# Two Greasy Rings and a Charged Rim: Designing a Binder for a Bacterial Cyclase/Dehydrase

Some binding sites are oily and some are charged. This one is both, within a short stretch of protein. The target is a cyclase/dehydrase from Thioalkalivibrio, possibly a single domain of it. At the site, a strand presents two neighboring phenylalanines, Phe89 and Phe90, followed by Cys91 and the positively charged Arg92. Beside it, a loop offers the acidic Asp149, then Val150, Trp151 and Pro153. A binder has to cover the aromatic rings without leaving the charged groups poorly matched.

The starting binder is a 67-residue minibinder that meets this surface with two helices. In the model, helix 1 runs from the phenylalanines to Asp149, while helix 2 covers Trp151 at one end and the phenylalanines at the other. No laboratory measurements lie behind this account: the structures and the binding effects are all computational predictions.

Target sequence: MALTLCASAIAAATPAATGQPVQVRFDGARMDIHLDVLLAAPESGVIAAIHDYERLGLIFPLVIDSGIEQDFGDGVQRVRAHMEGCVLFFCRRLEHVLDVRRAPGRGAWSSAQSVPAQSDVRAGHFSWRTEAVSQRQTRLVFSGWVEPDVWIPPLIGPPMVRRSVERQFRESMPRLERVAWAHRGR

Starting binder sequence: NVSPEEIFRMYLELRQKADALMRLQDLVHEAQKAGDEEKAQEYIAAFMALLKEWFEEYEEYLEALNQ

Here is the predicted structure of the unmutated complex.
């Protein structure tokens, strides 16, 4: 059984929309995450919400504290997320520090690299982008992988972690939509 | 019939054992990082044994909740 609650990640960083567009897979020690969702919110609000690193806990239930540790300039910021989550009776606290690079363009996009020395992961890389479908709908595509820095019991561990990460993505969807509407035009 | 007080006691025991399992998980990880495979296997064995106990007790707890 996985006794960890999703080391992931900024798995935290993205919600799933309607349907079931979240895919999480273990390949050995590496967990791959892919999300392609339609959010009922304007793109400007979604972009503002997912890059409001000081308030990620409004979107992601497992994030209890988050913020910018360092701003390197040129659109690169070091972001820290402190997470705590439980599956049944098993609770774990995790730190994940990432260097996030944000670049403007057609549909905003960002990429992030885990900082292992300050994280409970061995490595990780994520990217996400948005596309306005209408004035009230946004497509969010998120892809990435992470290697948790924790022993995951064979056989029973990976399914438990996968289920926990998928659940967090599903639960964050309506939260992101609400926060995005509060941010719209910002 | 199982009393609410006994159900709460079962809950607390499950929590305590879950915390012990989480500590064993950390011990396995630490032993692996140190390259101490013999110790890692000891902790894995302890983890699996305690996990079996935990699931047996969890089943009893669920039965008590559904009485």
């Amino acid at each position: 059984m996985a006794l960890t609650l999703c080391a992931s990640a900024i798995a935290a960083a993205t919600p799933a929309a309607t349907g079931q567009p979240v895919q999480v897979r273990f390949d050995g020690a590496r967990m791959d995450i892919h999300l392609d969702v339609l959010l009922a919110a304007p793109e400007s609000g979604v972009i503002a919400a997912i890059h409001d690193y000081e308030r990620l806990g409004l979107i992601f239930p497992l994030v209890i504290d988050s913020g910018i540790e360092q701003d390197f300039g040129d659109g690169v910021q070091r972001v820290r997320a402190h997470m705590e989550g439980c599956v049944l009776f098993f609770c774990r606290r995790l730190e994940h520090v990432l260097d996030v690079r944000r670049a403007p363009g057609r549909g905003a996009w960002s990429s992030a690299q885990s900082v292992p020395a300050q994280s409970d992961v061995r490595a990780g890389h994520f990217s996400w982008r948005t596309e306005a479908v209408s004035q009230r709908q946004t497509r969010l595509v998120f892809s990435g992988w992470v290697e948790p820095d924790v022993w995951i019991p064979p056989l029973i561990g990976p399914p438990m972690v996968r289920r926990s990460v998928e659940r967090q993505f599903r639960e964050s969807m309506p939260r992101l939509e609400r926060v995005a509407w509060a941010h719209r035009g910002r | 019939n199982v009393s609410p007080e006994e159900i709460f006691r079962m809950y607390l025991e499950l929590r305590q054992k879950a915390d012990a399992l989480m500590r064993l998980q950390d011990l396995v990880h630490e032993a692996q990082k140190a390259g101490d495979e013999e110790k890692a296997q000891e902790y894995i064995a302890a983890f699996m044994a305690l996990l079996k106990e935990w699931f047996e007790e969890y089943e009893e707890y669920l039965e008590a909740l559904n009485q």

Each design below changes the baseline, meaning the best design so far.

## 1. Leu21→Asp

Leu21 sits on helix 1 of the binder and packs against the target's Phe90. The mutation swaps an oily side chain for a negatively charged one. For binding to the target, is the Leu21→Asp variant an upgrade or a downgrade?

An upgrade, by a plain margin, according to the prediction. Asp21 still touches Phe90, and the binder's Leu51 now packs there too, although Gln25 loses Val150 and Tyr58 loses Phe89. These mixed changes don't fully explain the gain; perhaps this spot simply has little need for an oily side chain. Asp21 joins the baseline.

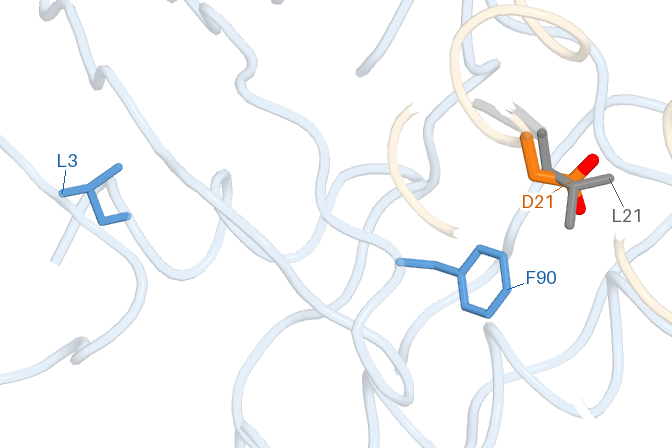
Close-up of Leu21→Asp with target residues Leu3 and Phe90; the old side chain is gray, the new one orange and the target blue. Each close-up shows one of several predicted models, with close polar atoms joined by dashes; the discussion ignores those that don't recur across predictions.

## 2. Ala18→Val

Ala18, also on helix 1, is a small residue resting against both Phe89 and Phe90. Valine is still oily but bulkier. Thinking about Ala18→Val for the binder: worth it?

Probably not; binding is predicted to fall by a large margin. The model no longer places the binder with confidence, so there are no new contacts to interpret. A likely reason is size: the extra bulk may not fit where alanine sat close to two rings. The baseline keeps Ala18.

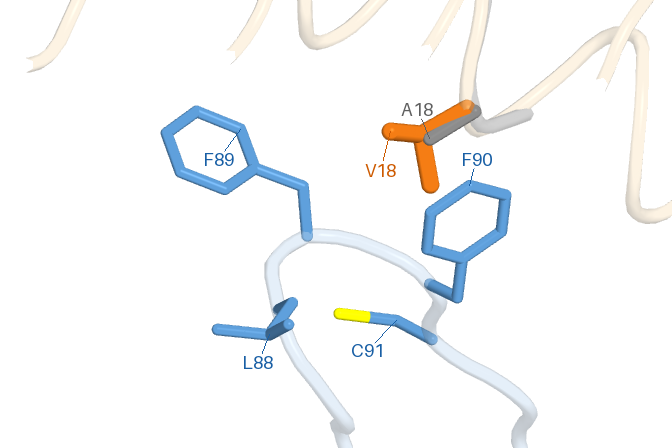
Close-up of Ala18→Val, laid onto the earlier design's pose, with target residues Leu88, Phe89, Phe90 and Cys91.

## 3. Tyr11→Arg

Tyr11 lies near the start of helix 1, with its aromatic ring against the target's Phe89. Arginine replaces that ring with a long, positively charged chain. After Tyr11→Arg, how well does this binder bind?

Probably less well than before, and the predicted drop is plain. Arg11 finds no lasting partner on the target, and the whole binder shifts. Its Arg15 gains a salt bridge with the target's Glu84 and Met22 reaches Cys91, but Asp19 ends up near Glu84, a like charge. Leu14 loses Phe89, while Ala18 and Asp21 lose Phe90. The likely cause is the loss of an aromatic partner for Phe89. Tyr11 stays.

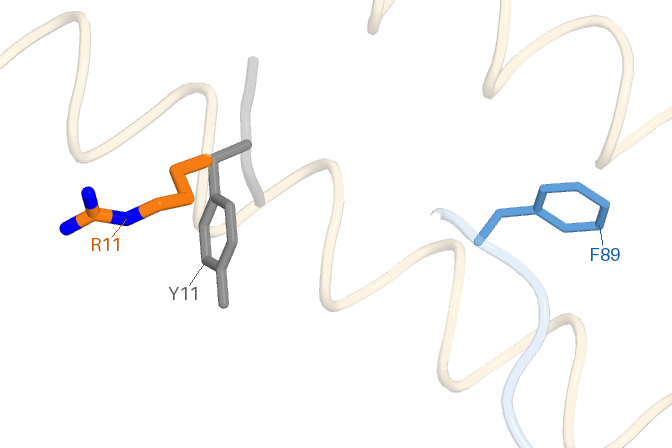
Close-up of Tyr11→Arg with target residue Phe89.

## 4. Phe47→Ile

Phe47 is on helix 2, where it packs against Trp151 and Pro153 in the target's loop. Isoleucine is oily too, but smaller and without a ring. Is Phe47→Ile an upgrade over the baseline for binding?

No, it's a downgrade, and a large one by prediction. The modelled complex loses its definition, so where Ile47 would end up is unknown. The loss suggests that Trp151 and Pro153 favor a broad aromatic face over a merely oily one. Phe47 stays in the baseline.

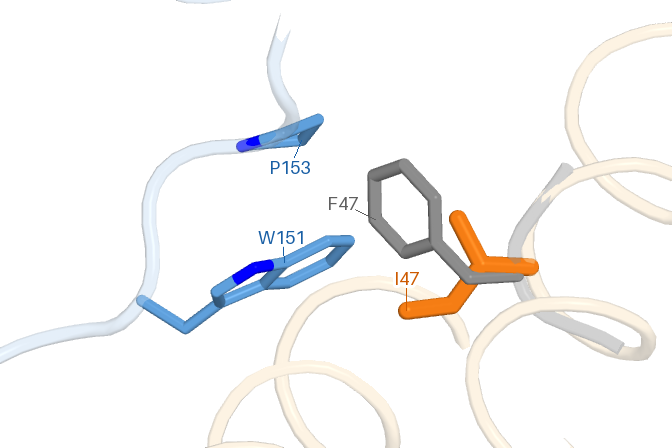
Close-up of Phe47→Ile, laid onto the earlier design's pose, with target residues Trp151 and Pro153.

## 5. Trp54→Met

Further along helix 2, Trp54 spans three target residues: Leu88, Phe89 and Phe90. Methionine is oily and flexible, but much slimmer. For binding to the target, is the Trp54→Met variant an upgrade or a downgrade?

A downgrade, plain though not drastic, in the prediction. Met54 holds on to Phe90 but gives up Leu88 and Phe89. Neighbors partly compensate: Tyr58 and Tyr61 pack on Phe89, and Gln25 touches Val150. Methionine probably covers too little surface to replace the large indole ring. Trp54 is retained.

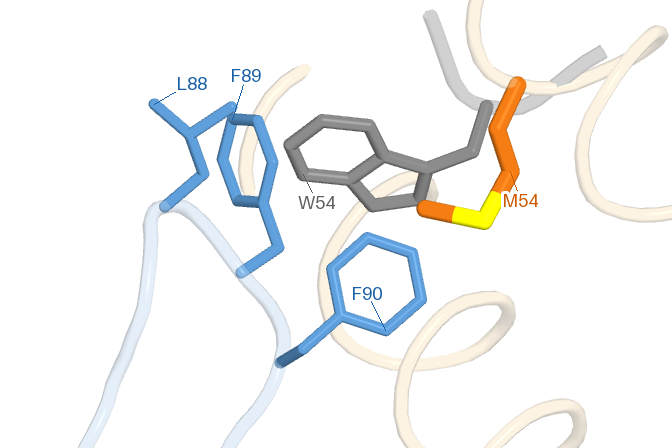
Close-up of Trp54→Met with target residues Leu88, Phe89 and Phe90.

## 6. Met22→Lys

Met22 sits on helix 1 between two kinds of chemistry, packing on the target's Phe90 and on Arg92. Lysine is of similar length but carries a positive charge. Thinking about Met22→Lys for the binder: worth it?

Probably not; a large loss of binding is predicted. The model can't settle on an arrangement for this variant. Charge offers a simple explanation, since lysine would bring a second positive group close to Arg92. The baseline remains unchanged, with Met22 in place.

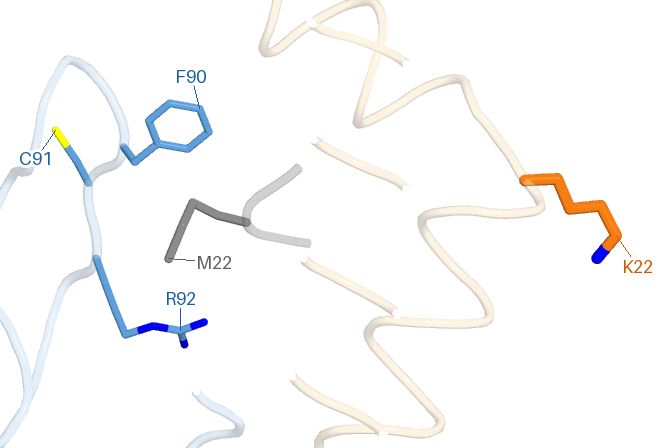
Close-up of Met22→Lys, laid onto the earlier design's pose, with target residues Phe90, Cys91 and Arg92.

## 7. Tyr11→Phe

Back at position 11, where tyrosine packs on the target's Phe89, this mutation is far gentler than arginine. Phenylalanine keeps the ring and removes only the hydroxyl group. After Tyr11→Phe, how well does this binder bind?

Probably much less well than before. The predicted complex is too uncertain to show what Phe11 would touch. The hydroxyl appears to matter, yet Tyr11 shows no hydrogen bond to the target, so the contacts don't say why. Tyrosine stays at this position.

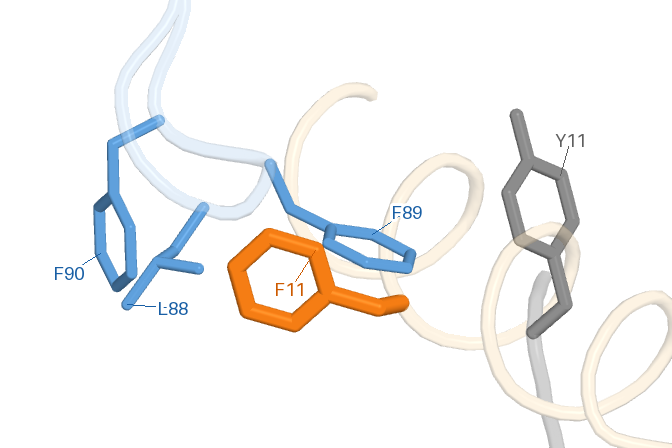
Close-up of Tyr11→Phe, laid onto the earlier design's pose, with target residues Leu88, Phe89 and Phe90.

## 8. His29→Phe

His29, toward the end of helix 1, handles the polar edge of the site. Its side chain hydrogen-bonds to both the side chain and the backbone of the target's Asp149, and it also packs on Asp149 and Val150. Phenylalanine offers a ring but no hydrogen-bonding group. Is His29→Phe an upgrade over the baseline for binding?

No, it's a downgrade, with a large predicted loss. No dependable pose emerges for the variant. The probable reason is that a phenylalanine side chain can't replace the hydrogen bonds to Asp149. His29 stays.

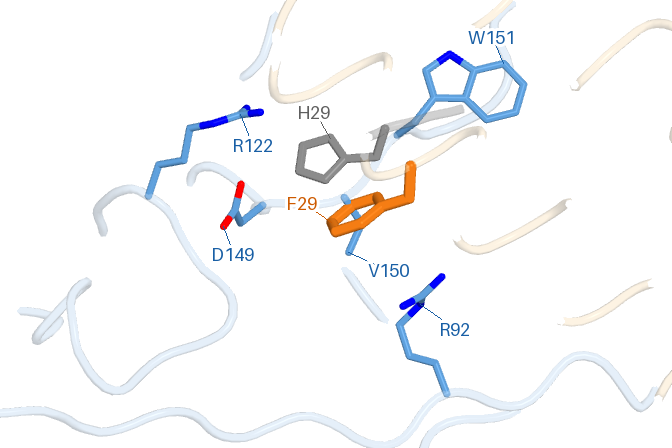
Close-up of His29→Phe, laid onto the earlier design's pose, with target residues Arg92, Arg122, Asp149, Val150 and Trp151.

## 9. Ile44→Thr

Ile44 is on helix 2, packed against the target's Trp151. Threonine is slightly smaller and swaps some of the oily surface for a hydroxyl. For binding to the target, is the Ile44→Thr variant an upgrade or a downgrade?

An upgrade, with a plain predicted gain. Thr44 keeps the contact with Trp151, and elsewhere on helix 2 Tyr58 now packs on Leu88 and Phe89. It may be that this position needs only modest contact with the tryptophan and tolerates a polar group. Thr44 joins Asp21 in the baseline.

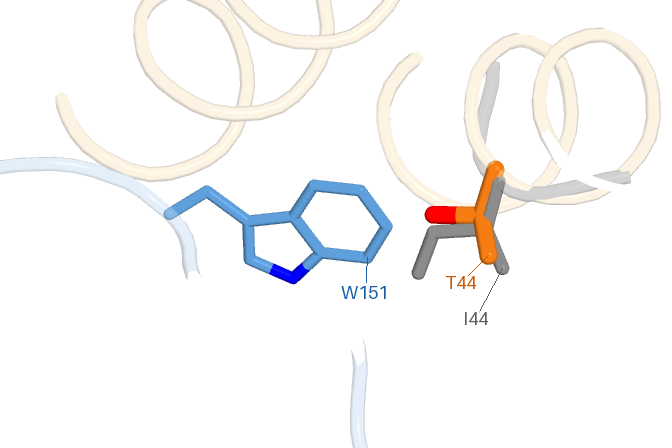
Close-up of Ile44→Thr with target residue Trp151.

## 10. Tyr11→His

Position 11 again, now in the updated baseline, with tyrosine still packed on the target's Phe89. Histidine is also aromatic, but smaller and more polar. Thinking about Tyr11→His for the binder: worth it?

Probably not; binding is predicted to fall sharply. Yet His11 still packs on Phe89, so the listed contact survives while the prediction collapses. Touching the ring is evidently not enough here, and histidine may be a poorer match in size and polarity. The baseline keeps Tyr11.

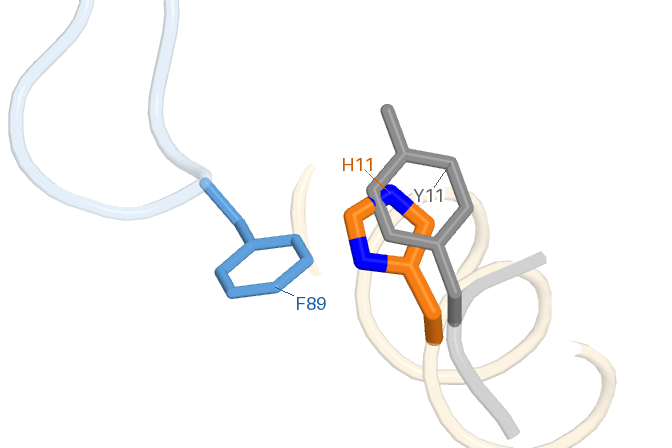
Close-up of Tyr11→His with target residue Phe89.

## 11. Leu51→Phe

Leu51, in the middle of helix 2, packs on the target's Phe90. Phenylalanine would add an aromatic ring in an already ring-rich area. After Leu51→Phe, how well does this binder bind?

Probably much less well than before. Phe51 leaves Phe90 and packs on Ile156 instead. Two contacts from helix 1 also vanish: Arg15 with Phe89, and His29 with Trp151. The larger side chain probably doesn't fit the space leucine filled. Leu51 stays.

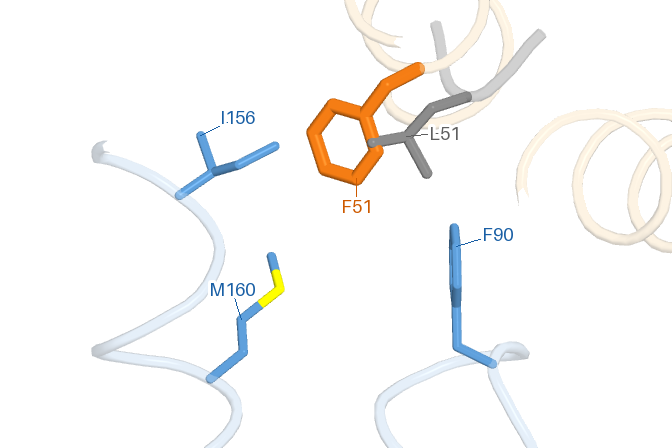
Close-up of Leu51→Phe with target residues Phe90, Ile156 and Met160.

## 12. Glu57→Asp

Glu57 is on helix 2 but has no steady contact with the target. Aspartate keeps the negative charge on a side chain one carbon shorter. Is Glu57→Asp an upgrade over the baseline for binding?

No, it's a sideways move, with about the same binding predicted. Asp57 makes no steady contact either, which fits a small change of the same charge away from the interface. With nothing gained, the baseline keeps Glu57.

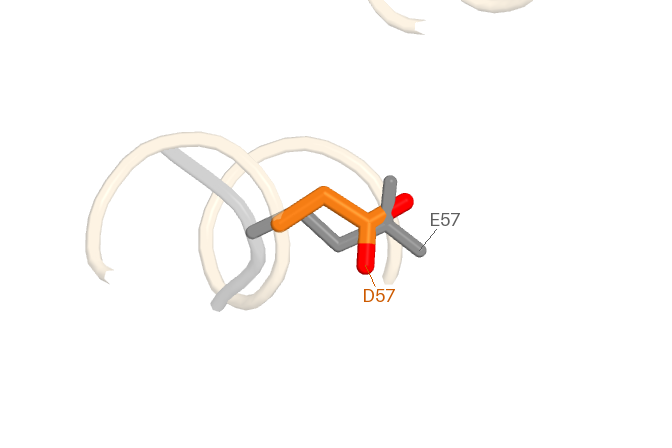
Close-up of Glu57→Asp, with no target residue close enough to be drawn.

## 13. Leu14→Ser

Leu14 is one helical turn after Tyr11 and packs on the same target residue, Phe89. Serine is small and polar. For binding to the target, is the Leu14→Ser variant an upgrade or a downgrade?

A downgrade, and a large one in the prediction. Ser14 has no steady contact, and the binder moves to a different pose. Tyr11, Arg15 and Ala18 all lose Phe89; in exchange, Arg15 forms a salt bridge with Glu84, and Ala18 and Met22 pack on Cys91. Losing leucine's oily bulk probably weakens the hold on Phe89. Leu14 remains.

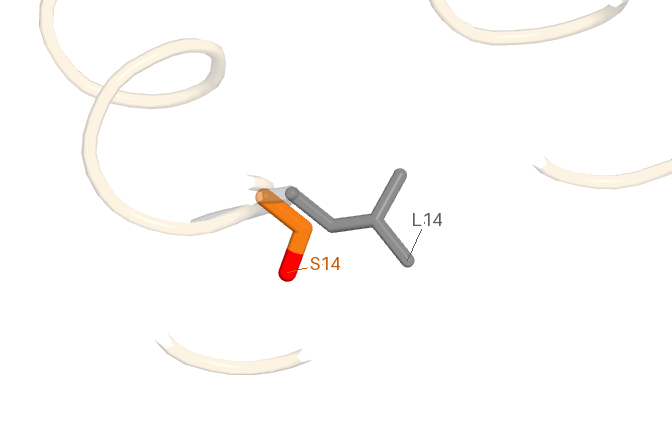
Close-up of Leu14→Ser, with the old binder laid onto the new pose and no target residue close enough to be drawn.

## 14. Tyr11→Phe, with Thr44 in place

This mutation has appeared before, but the baseline now also carries Thr44. Tyr11 still packs on the target's Phe89, and phenylalanine again removes just the hydroxyl. Thinking about Tyr11→Phe for the binder: worth it?

Probably not; a large drop in binding is predicted here too. Once more the model gives no trustworthy placement. The new background doesn't rescue the change, and the contacts still don't reveal what the hydroxyl contributes. Tyr11 stays.

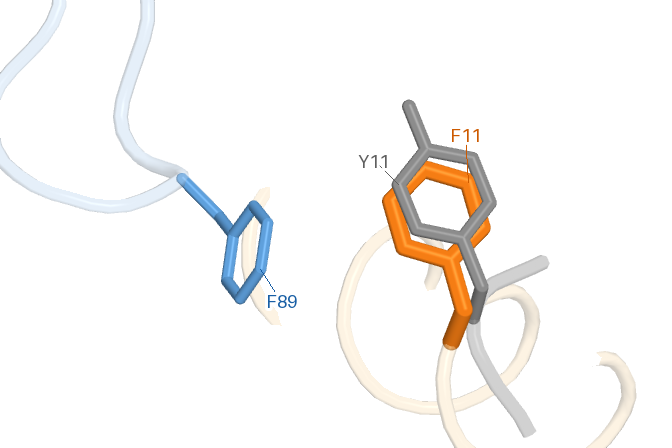
Close-up of Tyr11→Phe in the Thr44 background, with target residue Phe89.

## 15. Gln25→Ala

Gln25 sits on helix 1 and looks busy. Its side chain hydrogen-bonds to the target's Arg92 and to the backbone of Trp151, and it also packs on Trp151. Alanine can make neither hydrogen bond. After Gln25→Ala, how well does this binder bind?

Probably better than before, by a plain margin. Ala25 keeps only the packing on Trp151. The lost hydrogen bonds make this surprising; perhaps they didn't repay the cost of pulling polar groups out of water. Ala25 enters the baseline.

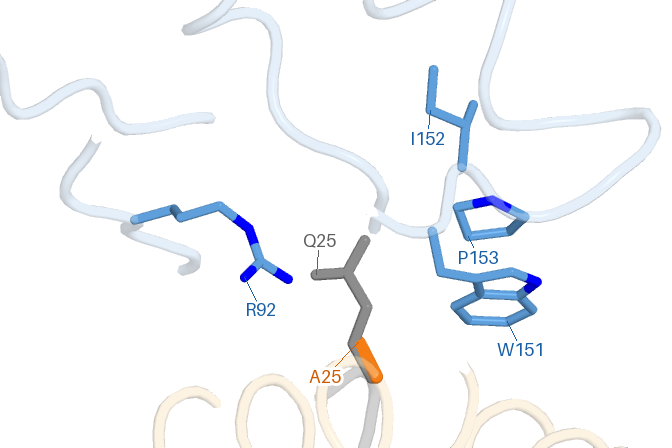
Close-up of Gln25→Ala with target residues Arg92, Trp151, Ile152 and Pro153.

## The best design

The best design overall combines Leu21→Asp, Ile44→Thr and Gln25→Ala. It is predicted to bind far better than the starting binder, and its modelled interface is confident.

Final binder sequence: NVSPEEIFRMYLELRQKADADMRLADLVHEAQKAGDEEKAQEYTAAFMALLKEWFEEYEEYLEALNQ

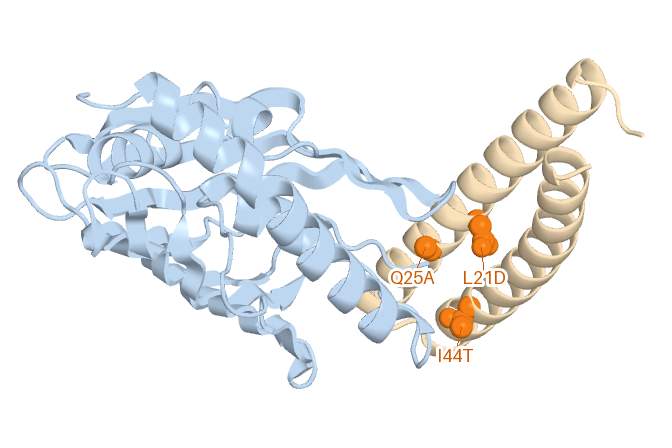
The whole final complex, with the target in pale blue, the binder in pale orange and the side chains that differ from the start as orange spheres.

## What this target wants from a binder

The predictions favor a firm, well-fitted cover over Phe89 and Phe90. On helix 1, that means tyrosine at 11, leucine at 14 and a small alanine at 18. Arginine, phenylalanine and histidine all fall short at 11, so an aromatic ring alone is not sufficient, for reasons the contacts leave open. On helix 2, leucine at 51 and the broad tryptophan at 54 do better than the replacements tried.

Around the loop, the predictions favor an aromatic residue at 47 against Trp151 and Pro153, and a hydrogen-bonding histidine at 29 for Asp149. Methionine suits position 22, where a positive charge beside Arg92 is best avoided. Asp26 and Lys33 form salt bridges with Arg92 and Asp149 in the final model, which is sensible charge pairing, but neither was varied.

Positions 21, 25 and 44 are more forgiving. There, aspartate, alanine and threonine are each predicted to improve on a residue that already touched the target. More oil or more hydrogen bonds, then, is not automatically better. What to avoid is added bulk at 18 or 51, lost bulk at 14, 47 or 54, and the assumption that a surviving contact means surviving affinity: Tyr11→His kept its contact, and its predicted binding still fell sharply.